A glycine in an arginine- and leucine-rich loop marked this site on SdhE, an FAD assembly factor from a Gammaproteobacteria bacterium. Having no side chain, it left its backbone open to hydrogen bonds from the binder, an antibody Fv.

Target sequence: MEEDERKARWRSRRGLLELDLILVPFVENCFAGLPERLRRDYLDLLTADDVDAYAWLTSSESAPGRYKRIVDVIKQSVGGDFEKA

Starting design: VH: QVQLVESGGGVVRPGRSLRLSCAASGFTYDTYEDNWVRQAPGKGLEWVAYINSIRGSKFYRDSVKGRFTISRDDSKNTLYLQMNSLRTEDTAVYYCARIEYYYDSSSGTFVYSDVWGLGTTVTVSS VL: DIVMTQSPLSLSVTPGEPASISCRSSQSSLNWLADLGLDWYLQKPGHSPQLLIYLLSNRASGVPDRFSGSGSGTEYTLKISRVEAEDVGVYYCMQHQLFPLTFGQGTKLEIK

The predicted pose of the binder on its target:
């Protein structure tokens, strides 16, 4: 497992359930397949405040330009099935 | 066996302070959310305050901001609610509640469970 | 703040009959993921609340399969396919889509 992937997995667990519902599946299923620039953008997004990141990821606020690309990618990926057990 | 036990309730006059404690035992996961939830006599449930385990983020209902402080002492496995400048409308049973959760990558789902204490009664009256 | 409005506020049901409780949000969820931020609790007489349904439609441990949750946008529903005597109590929806967390007013379920 690459160092960037280890960092991403560890830092994606925020302890705020609503945000973890988005970030944990994304990093488990999608992060390793991202181009290098998007992997760095994701790690940068993880430095943002949890409330802001949640607001961007749910589209209740627009993401800043530097985060817009990775936020759009994450939003496209979260069409996954959380409700299926 | 997991459990939460509240203490520190009592009868006080308006303007006074109380500190509620919530002792946690038997929990095994390190990812959880703790809340204080109150219930006035004959009324519904009202969320008061939140703290999480990972980043220690805190949130409060507006009516208690600046008066109440949620905190946690991990060495004692105890959650606190410091209640200052108490008002008669703060009269309620106060519950602590913990939600533990984890992502099960094999099933692609989150699993979580809750534990509530039995509550401690706070009465603010003149 | 998101206001959760429950309907009905009181429900009297013959054992074996179905029951349905709705919960209306004052603002629409933005997507299906936000809809997961809706839980249901049961408070039995003289007891602390207990989790019944989490993340919209998942039954908590030990909850019978006659309970189900669904909904989207502004409208969420808890259904009990066959009410039993042990189901008496007050049911609350709770949203955790945005802070502050908010509960509905509660729906008291009684047996006829």

However plausible, the structures and binding effects described here were all computed, and none was measured. Numbering is sequential along each chain and follows no antibody scheme. Binder residues are labelled heavy or light, and unlabelled residues, such as that glycine, Gly15, belong to the target.

## Step 1: Heavy 50

Carrying heavy p.Tyr50Ile, the binder was predicted to be impaired in binding relative to the starting design. The tyrosine had hydrogen-bonded to the Gly15 backbone and rested against Leu16. Isoleucine lacks both the hydroxyl and the reach, a likely reason, although the variant could not be placed reliably on the target. The tyrosine stayed.

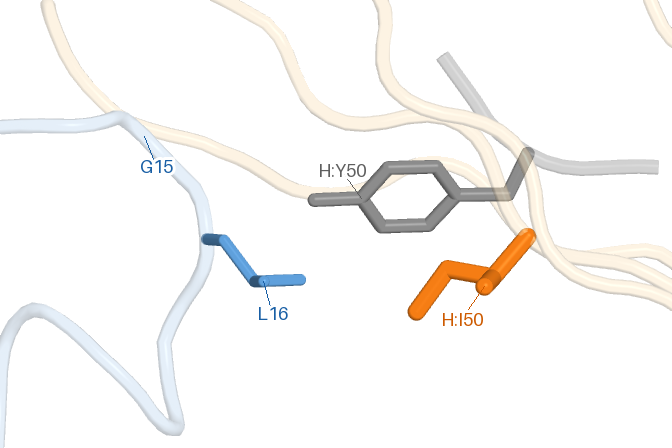
Heavy p.Tyr50Ile beside Gly15 and Leu16, with the old side chain gray, the new one orange and target residues blue. In every panel, a dashed line is a polar contact in that particular model; only those that persist from model to model count as bonds in the text.

## Step 2: Heavy 112

Given heavy p.Tyr112Leu, the variant was expected to surpass the starting design in binding. Both side chains lay against Leu17, so the smaller aliphatic one may simply have fitted better. Elsewhere, light Asn31 reached Thr58, while light Leu33 left Val78 and light Gln97 lost its backbone hydrogen bond to Tyr54. The mutation was carried forward.

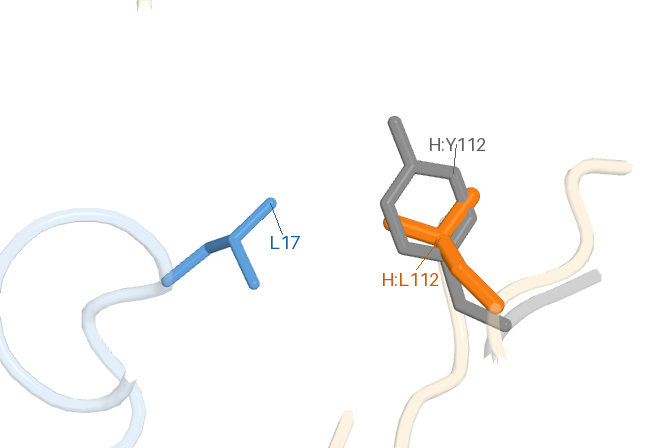
Heavy p.Tyr112Leu beside Leu17.

## Step 3: Light 32 and 37

The binder with light p.Trp32Gln + light p.Gly37Leu was a far stronger predicted hit than the best design so far. The tryptophan, by then lying against Glu83, gave way to a glutamine that only grazed Asp81. The leucine met Glu18, where glycine had made no lasting contact. Filling that space may have helped, but neither mutation was tested alone. Both were kept.

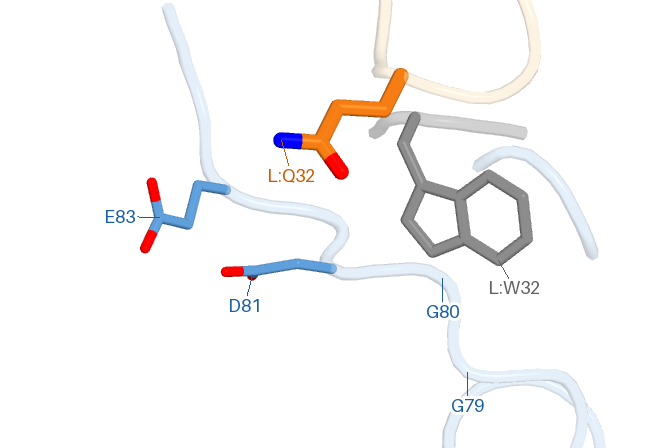
Light p.Trp32Gln with Gly79, Gly80, Asp81 and Glu83.

## Step 4: Heavy 54

The modelled effect of heavy p.Ile54Lys on binding was detrimental. Isoleucine had covered Arg13, Arg14 and Gly15. Lysine hydrogen-bonded to the backbones of Trp10 and Arg13 but left Gly15, and heavy Thr31 lost its bond to Arg13. The new bonds apparently did not make up for the lost fit, and a positive charge may have sat poorly beside the arginines. Isoleucine was retained.

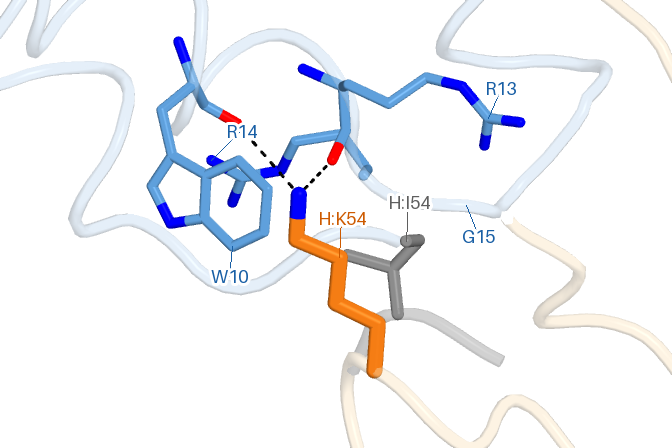
Heavy p.Ile54Lys with Trp10, Arg13, Arg14 and Gly15.

## Step 5: Heavy 59 and 110

Carrying heavy p.Phe59Tyr + heavy p.Phe110Ile, the binder was severely impaired in predicted binding relative to the best design so far. Either ring at heavy 59 touched Val51. Heavy Phe110, however, had spanned Asp20, Leu21, Val24 and Pro25 along a helix, whereas isoleucine reached only Leu21. Heavy Leu112 also parted from Leu17, and light Leu30 from Ser60. Reduced helix coverage seemed the likelier cause, and both mutations were dropped.

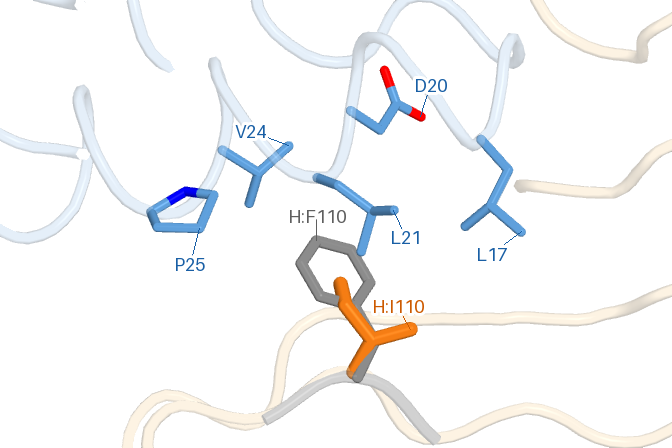
Heavy p.Phe110Ile with Leu17, Asp20, Leu21, Val24 and Pro25.

## Step 6: Heavy 54 and 103

Given heavy p.Ile54Trp + heavy p.Tyr103Trp, the variant was expected to fall far short of the best design so far in binding. Heavy Trp54 traded Arg13 for Trp10. Heavy Trp103 still covered Val24, Pro25 and Glu28 but lacked the tyrosine's hydrogen bond to Asn29. Despite new hydrogen bonds nearby, packing was lost at Asp50, Pro25 and Ser60, suggesting that the bulky rings disturbed other contacts. Neither was kept.

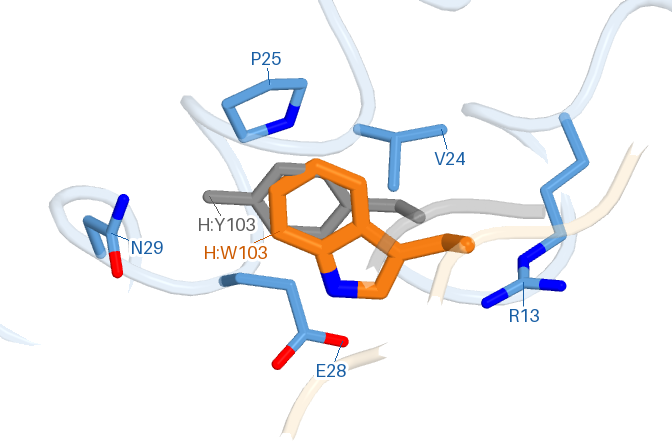
Heavy p.Tyr103Trp with Val24, Pro25, Glu28 and Asn29.

## Step 7: Heavy 52 and light 32

The binder with heavy p.Asn52Thr + light p.Gln32Arg was a weaker predicted hit than the best design so far. Threonine touched Gly15 and Leu16 but lost the asparagine's hydrogen bond to the Gly15 backbone, and heavy Tyr50 switched its own bond from Gly15 to Glu18. Light Arg32 gained backbone-to-backbone bonds with Asp81 and Glu83. The losses at Gly15 may have outweighed those gains, and the pair was set aside.

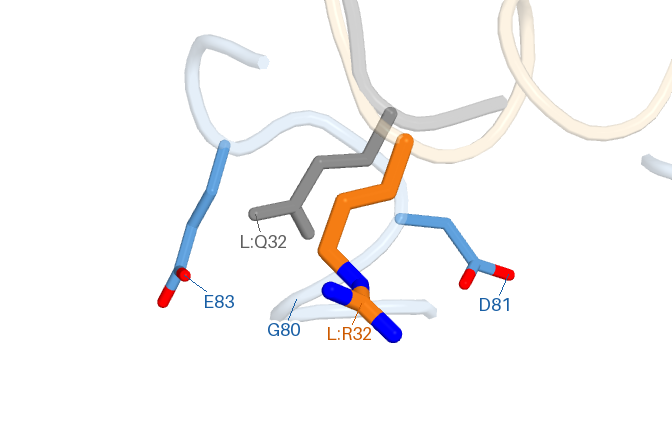
Light p.Gln32Arg with Gly80, Asp81 and Glu83.

## Step 8: Heavy 33, 55 and 110, light 31

The computed effect of heavy p.Glu33Asp + heavy p.Arg55Pro + heavy p.Phe110Val + light p.Asn31Pro on binding was strongly detrimental. The original residues had supplied, respectively, a hydrogen bond to the Leu17 backbone, a salt bridge to Asp50, broad helix coverage and a hydrogen bond to the Thr58 backbone. Shorter side chains and rigid prolines could have disrupted any of these, but the model gave no dependable arrangement to inspect. None was adopted.

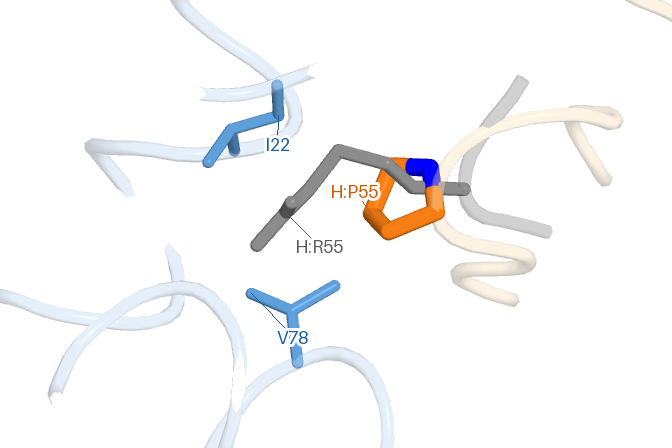
Heavy p.Arg55Pro, with the old binder laid onto the new pose and Ile22 and Val78 drawn.

## Step 9: Heavy 59 and light 30

Carrying heavy p.Phe59Tyr + light p.Leu30Gln, the binder was essentially unchanged in predicted binding from the best design so far. The tyrosine still touched Val51, the glutamine gave up the leucine's contact with Ser60, and light Asn31 shifted its packing from Phe82 to Thr58. Unless the effects cancelled, both mutations were tolerated, which pointed to heavy Ile110 as the main liability in step 5. Neither was carried forward.

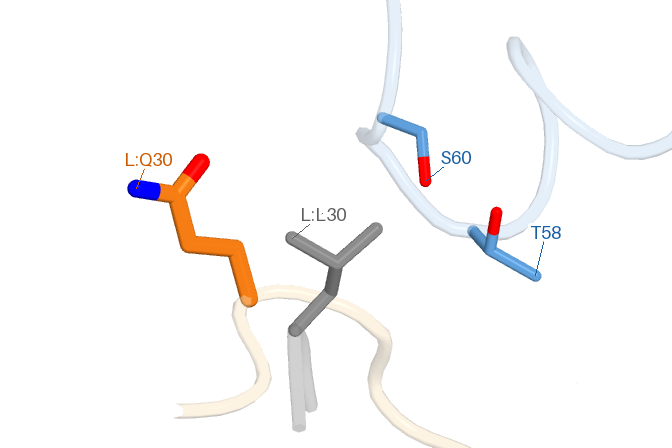
Light p.Leu30Gln with Thr58 and Ser60.

## Step 10: Light 28, 33, 96 and 97

Given light p.Ser28Phe + light p.Leu33Gln + light p.His96Asn + light p.Gln97Ser, the variant was expected to bind far less well than the best design so far. Light Phe28 found no steady partner, and light Gln33 lost the leucine's hold on Ile22. Light Asn96 moved to Leu17, leaving light Ser97 to bond with Glu18. The whole binder shifted and heavy Glu33 lost Leu17, which suggested that these light residues helped position the heavy chain. All were dropped.

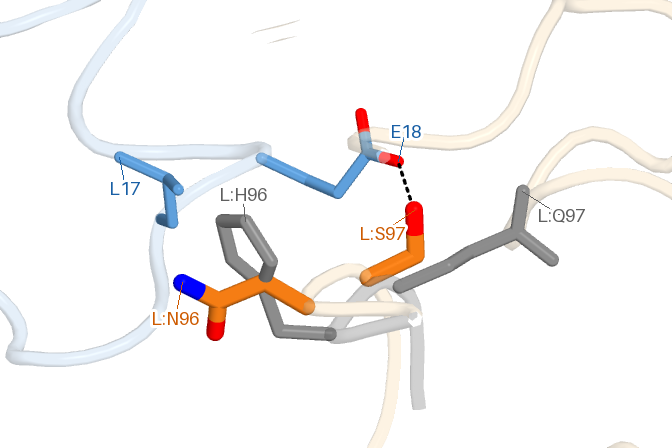
Light p.His96Asn + light p.Gln97Ser near Leu17 and Glu18, with the old binder laid onto the new pose.

## Step 11: Light 30

The binder with light p.Leu30Pro was a far weaker predicted hit than the best design so far. Leucine had touched Ser60, while the proline variant's placement was too uncertain to assign contacts. Since glutamine had given up Ser60 at little apparent cost, the likely trouble was proline's constraint on the backbone of this binder loop. Leucine remained.

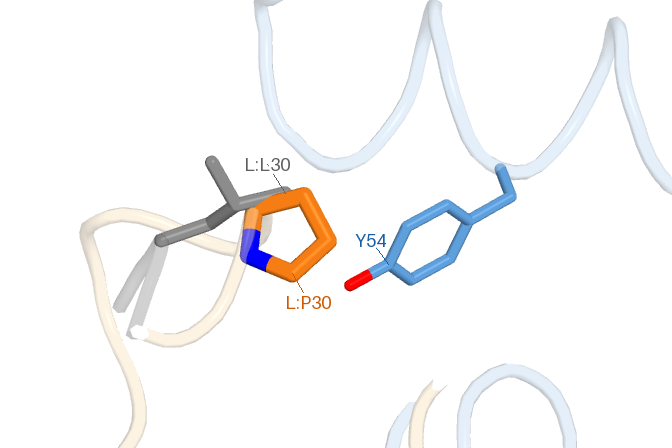
Light p.Leu30Pro, with the old binder laid onto the new pose and Tyr54 drawn.

## Step 12: Heavy 105 and 111, light 30 and 32

The predicted effect of heavy p.Ser105Arg + heavy p.Val111Ile + light p.Leu30Glu + light p.Gln32Trp on binding was favorable. Where glutamine had only grazed Asp81, light Trp32 settled among Ile22, Thr58, Val78, Gly79 and Phe82 and hydrogen-bonded to the Leu57 backbone. This largely nonpolar patch plausibly suited an indole ring.

Heavy Arg105 formed a salt bridge with Glu28, which serine had merely brushed. Heavy Ile111, like valine, made no steady contact, and light Glu30 left Ser60 and skimmed Thr58. Nearby, light Asn31 moved its hydrogen bond to Tyr54, and light Leu36 reached Phe82. No single mutation could be credited, and all four were kept.

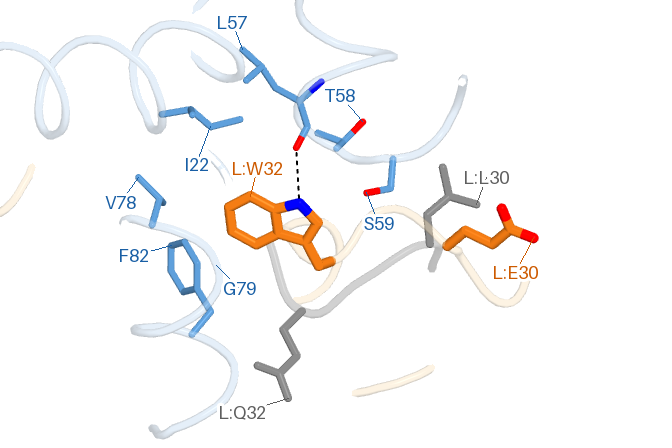
Light p.Gln32Trp + light p.Leu30Glu with Ile22, Leu57, Thr58, Val78, Gly79 and Phe82.

## Step 13: Heavy 105

Carrying heavy p.Arg105Ser, the binder was about level with the best design so far in predicted binding. The salt bridge to Glu28 disappeared, but so did the arginine's close approach to the like-charged Arg9, and the two may have offset each other. The gain in step 12 therefore probably came from the other mutations. Arginine stayed.

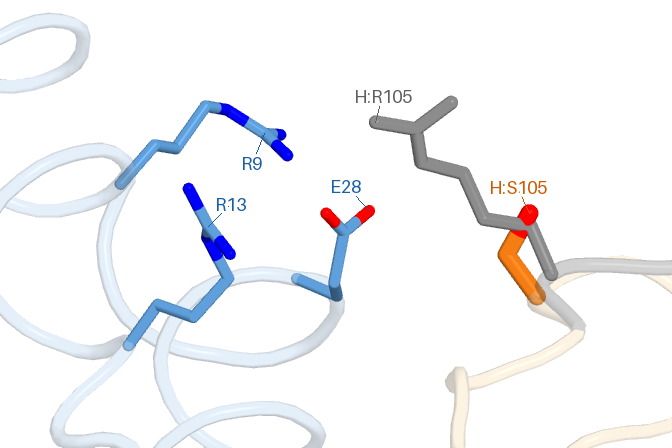
Heavy p.Arg105Ser with Arg9, Arg13 and Glu28.

## Step 14: Heavy 50

Given heavy p.Tyr50Asp, the variant was expected to fall far short of the best design so far in binding. Aspartate lost the tyrosine's contacts with Gly15 and Leu16 and put a negative charge near Glu18. Heavy Asn52 also lost its bond to Gly15. Repulsion may have contributed, but uncharged isoleucine had also done worse, implying that the ring and hydroxyl themselves mattered. Tyrosine was retained.

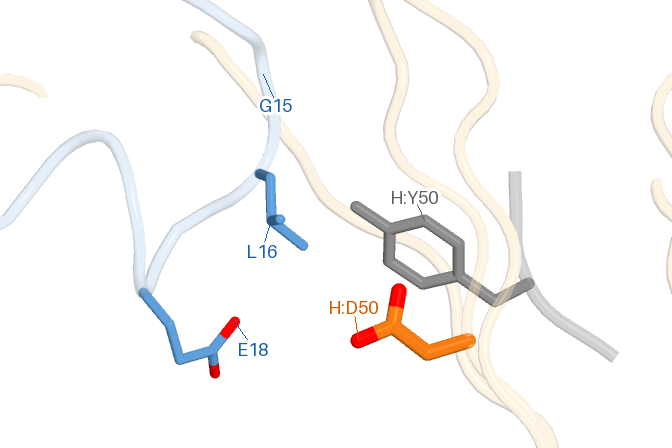
Heavy p.Tyr50Asp with Gly15, Leu16 and Glu18.

## Step 15: Heavy 33

The binder with heavy p.Glu33Arg was a far weaker predicted hit than the best design so far. Glutamate, though close to the like-charged Glu18, had lain against Leu17 and hydrogen-bonded to its backbone. Arginine instead bonded to the Arg14 backbone and formed a salt bridge with Asp20, while heavy Tyr101 lost its bonds to Gly15 and Leu17. That backbone network apparently mattered more than charge pairing. Glutamate stayed.

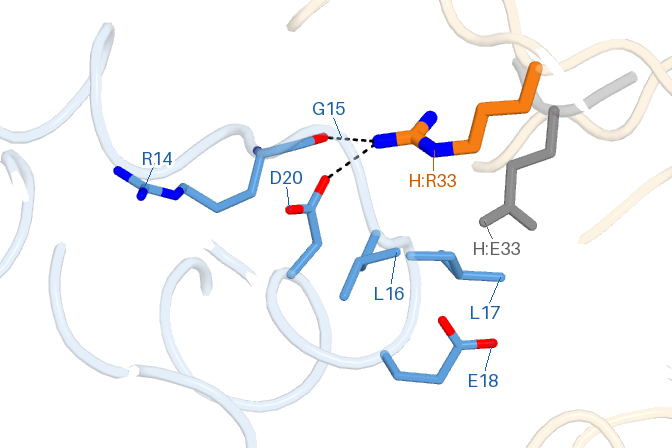
Heavy p.Glu33Arg with Arg14, Gly15, Leu17, Glu18 and Asp20.

## The best design and what the predictions favored

The best design overall came from step 12 and was predicted to bind far better than the start. It carried heavy p.Ser105Arg + heavy p.Val111Ile + heavy p.Tyr112Leu + light p.Leu30Glu + light p.Gly37Leu, with light 32 back at its original tryptophan.

Final design: VH: QVQLVESGGGVVRPGRSLRLSCAASGFTYDTYEDNWVRQAPGKGLEWVAYINSIRGSKFYRDSVKGRFTISRDDSKNTLYLQMNSLRTEDTAVYYCARIEYYYDRSSGTFILSDVWGLGTTVTVSS VL: DIVMTQSPLSLSVTPGEPASISCRSSQSSENWLADLLLDWYLQKPGHSPQLLIYLLSNRASGVPDRFSGSGSGTEYTLKISRVEAEDVGVYYCMQHQLFPLTFGQGTKLEIK

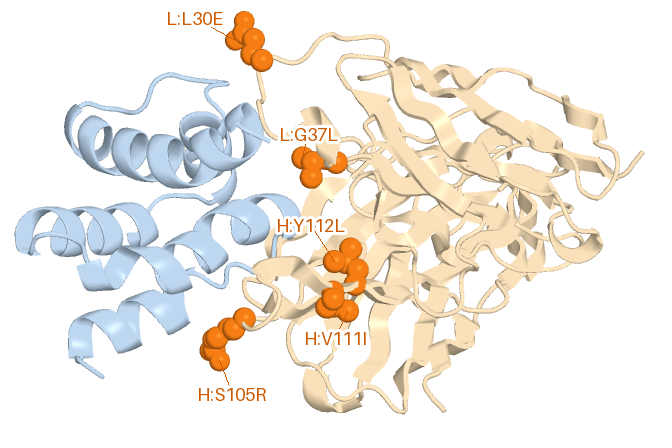
The final complex, with the target pale blue, the binder pale orange and side chains that differ from the start as orange spheres.

Above all, the predictions favored hydrogen bonds to the backbone of Gly15 and Leu17, supplied by heavy Glu33, heavy Tyr50, heavy Asn52 and heavy Tyr101. Around these they preferred compact nonpolar side chains: heavy Ile54 over Gly15, heavy Leu112 on Leu17 and, less certainly, light Leu37 against Glu18.

Combined mutations suggested keeping the aromatic heavy Phe110 and heavy Tyr103 along the helix, heavy Arg55 paired with Asp50, light His96 bonded to Glu18, and light Trp32 and light Leu33 by Ile22 and Phe82. Heavy 105 accepted serine or arginine, heavy 59 appeared to accept phenylalanine or tyrosine, and light 30 appeared to tolerate polar residues. The predictions disfavored proline at light 30, lysine at heavy 54, small replacements for heavy Tyr50, and new polar contacts gained at the expense of the bonds to Gly15 and Leu17.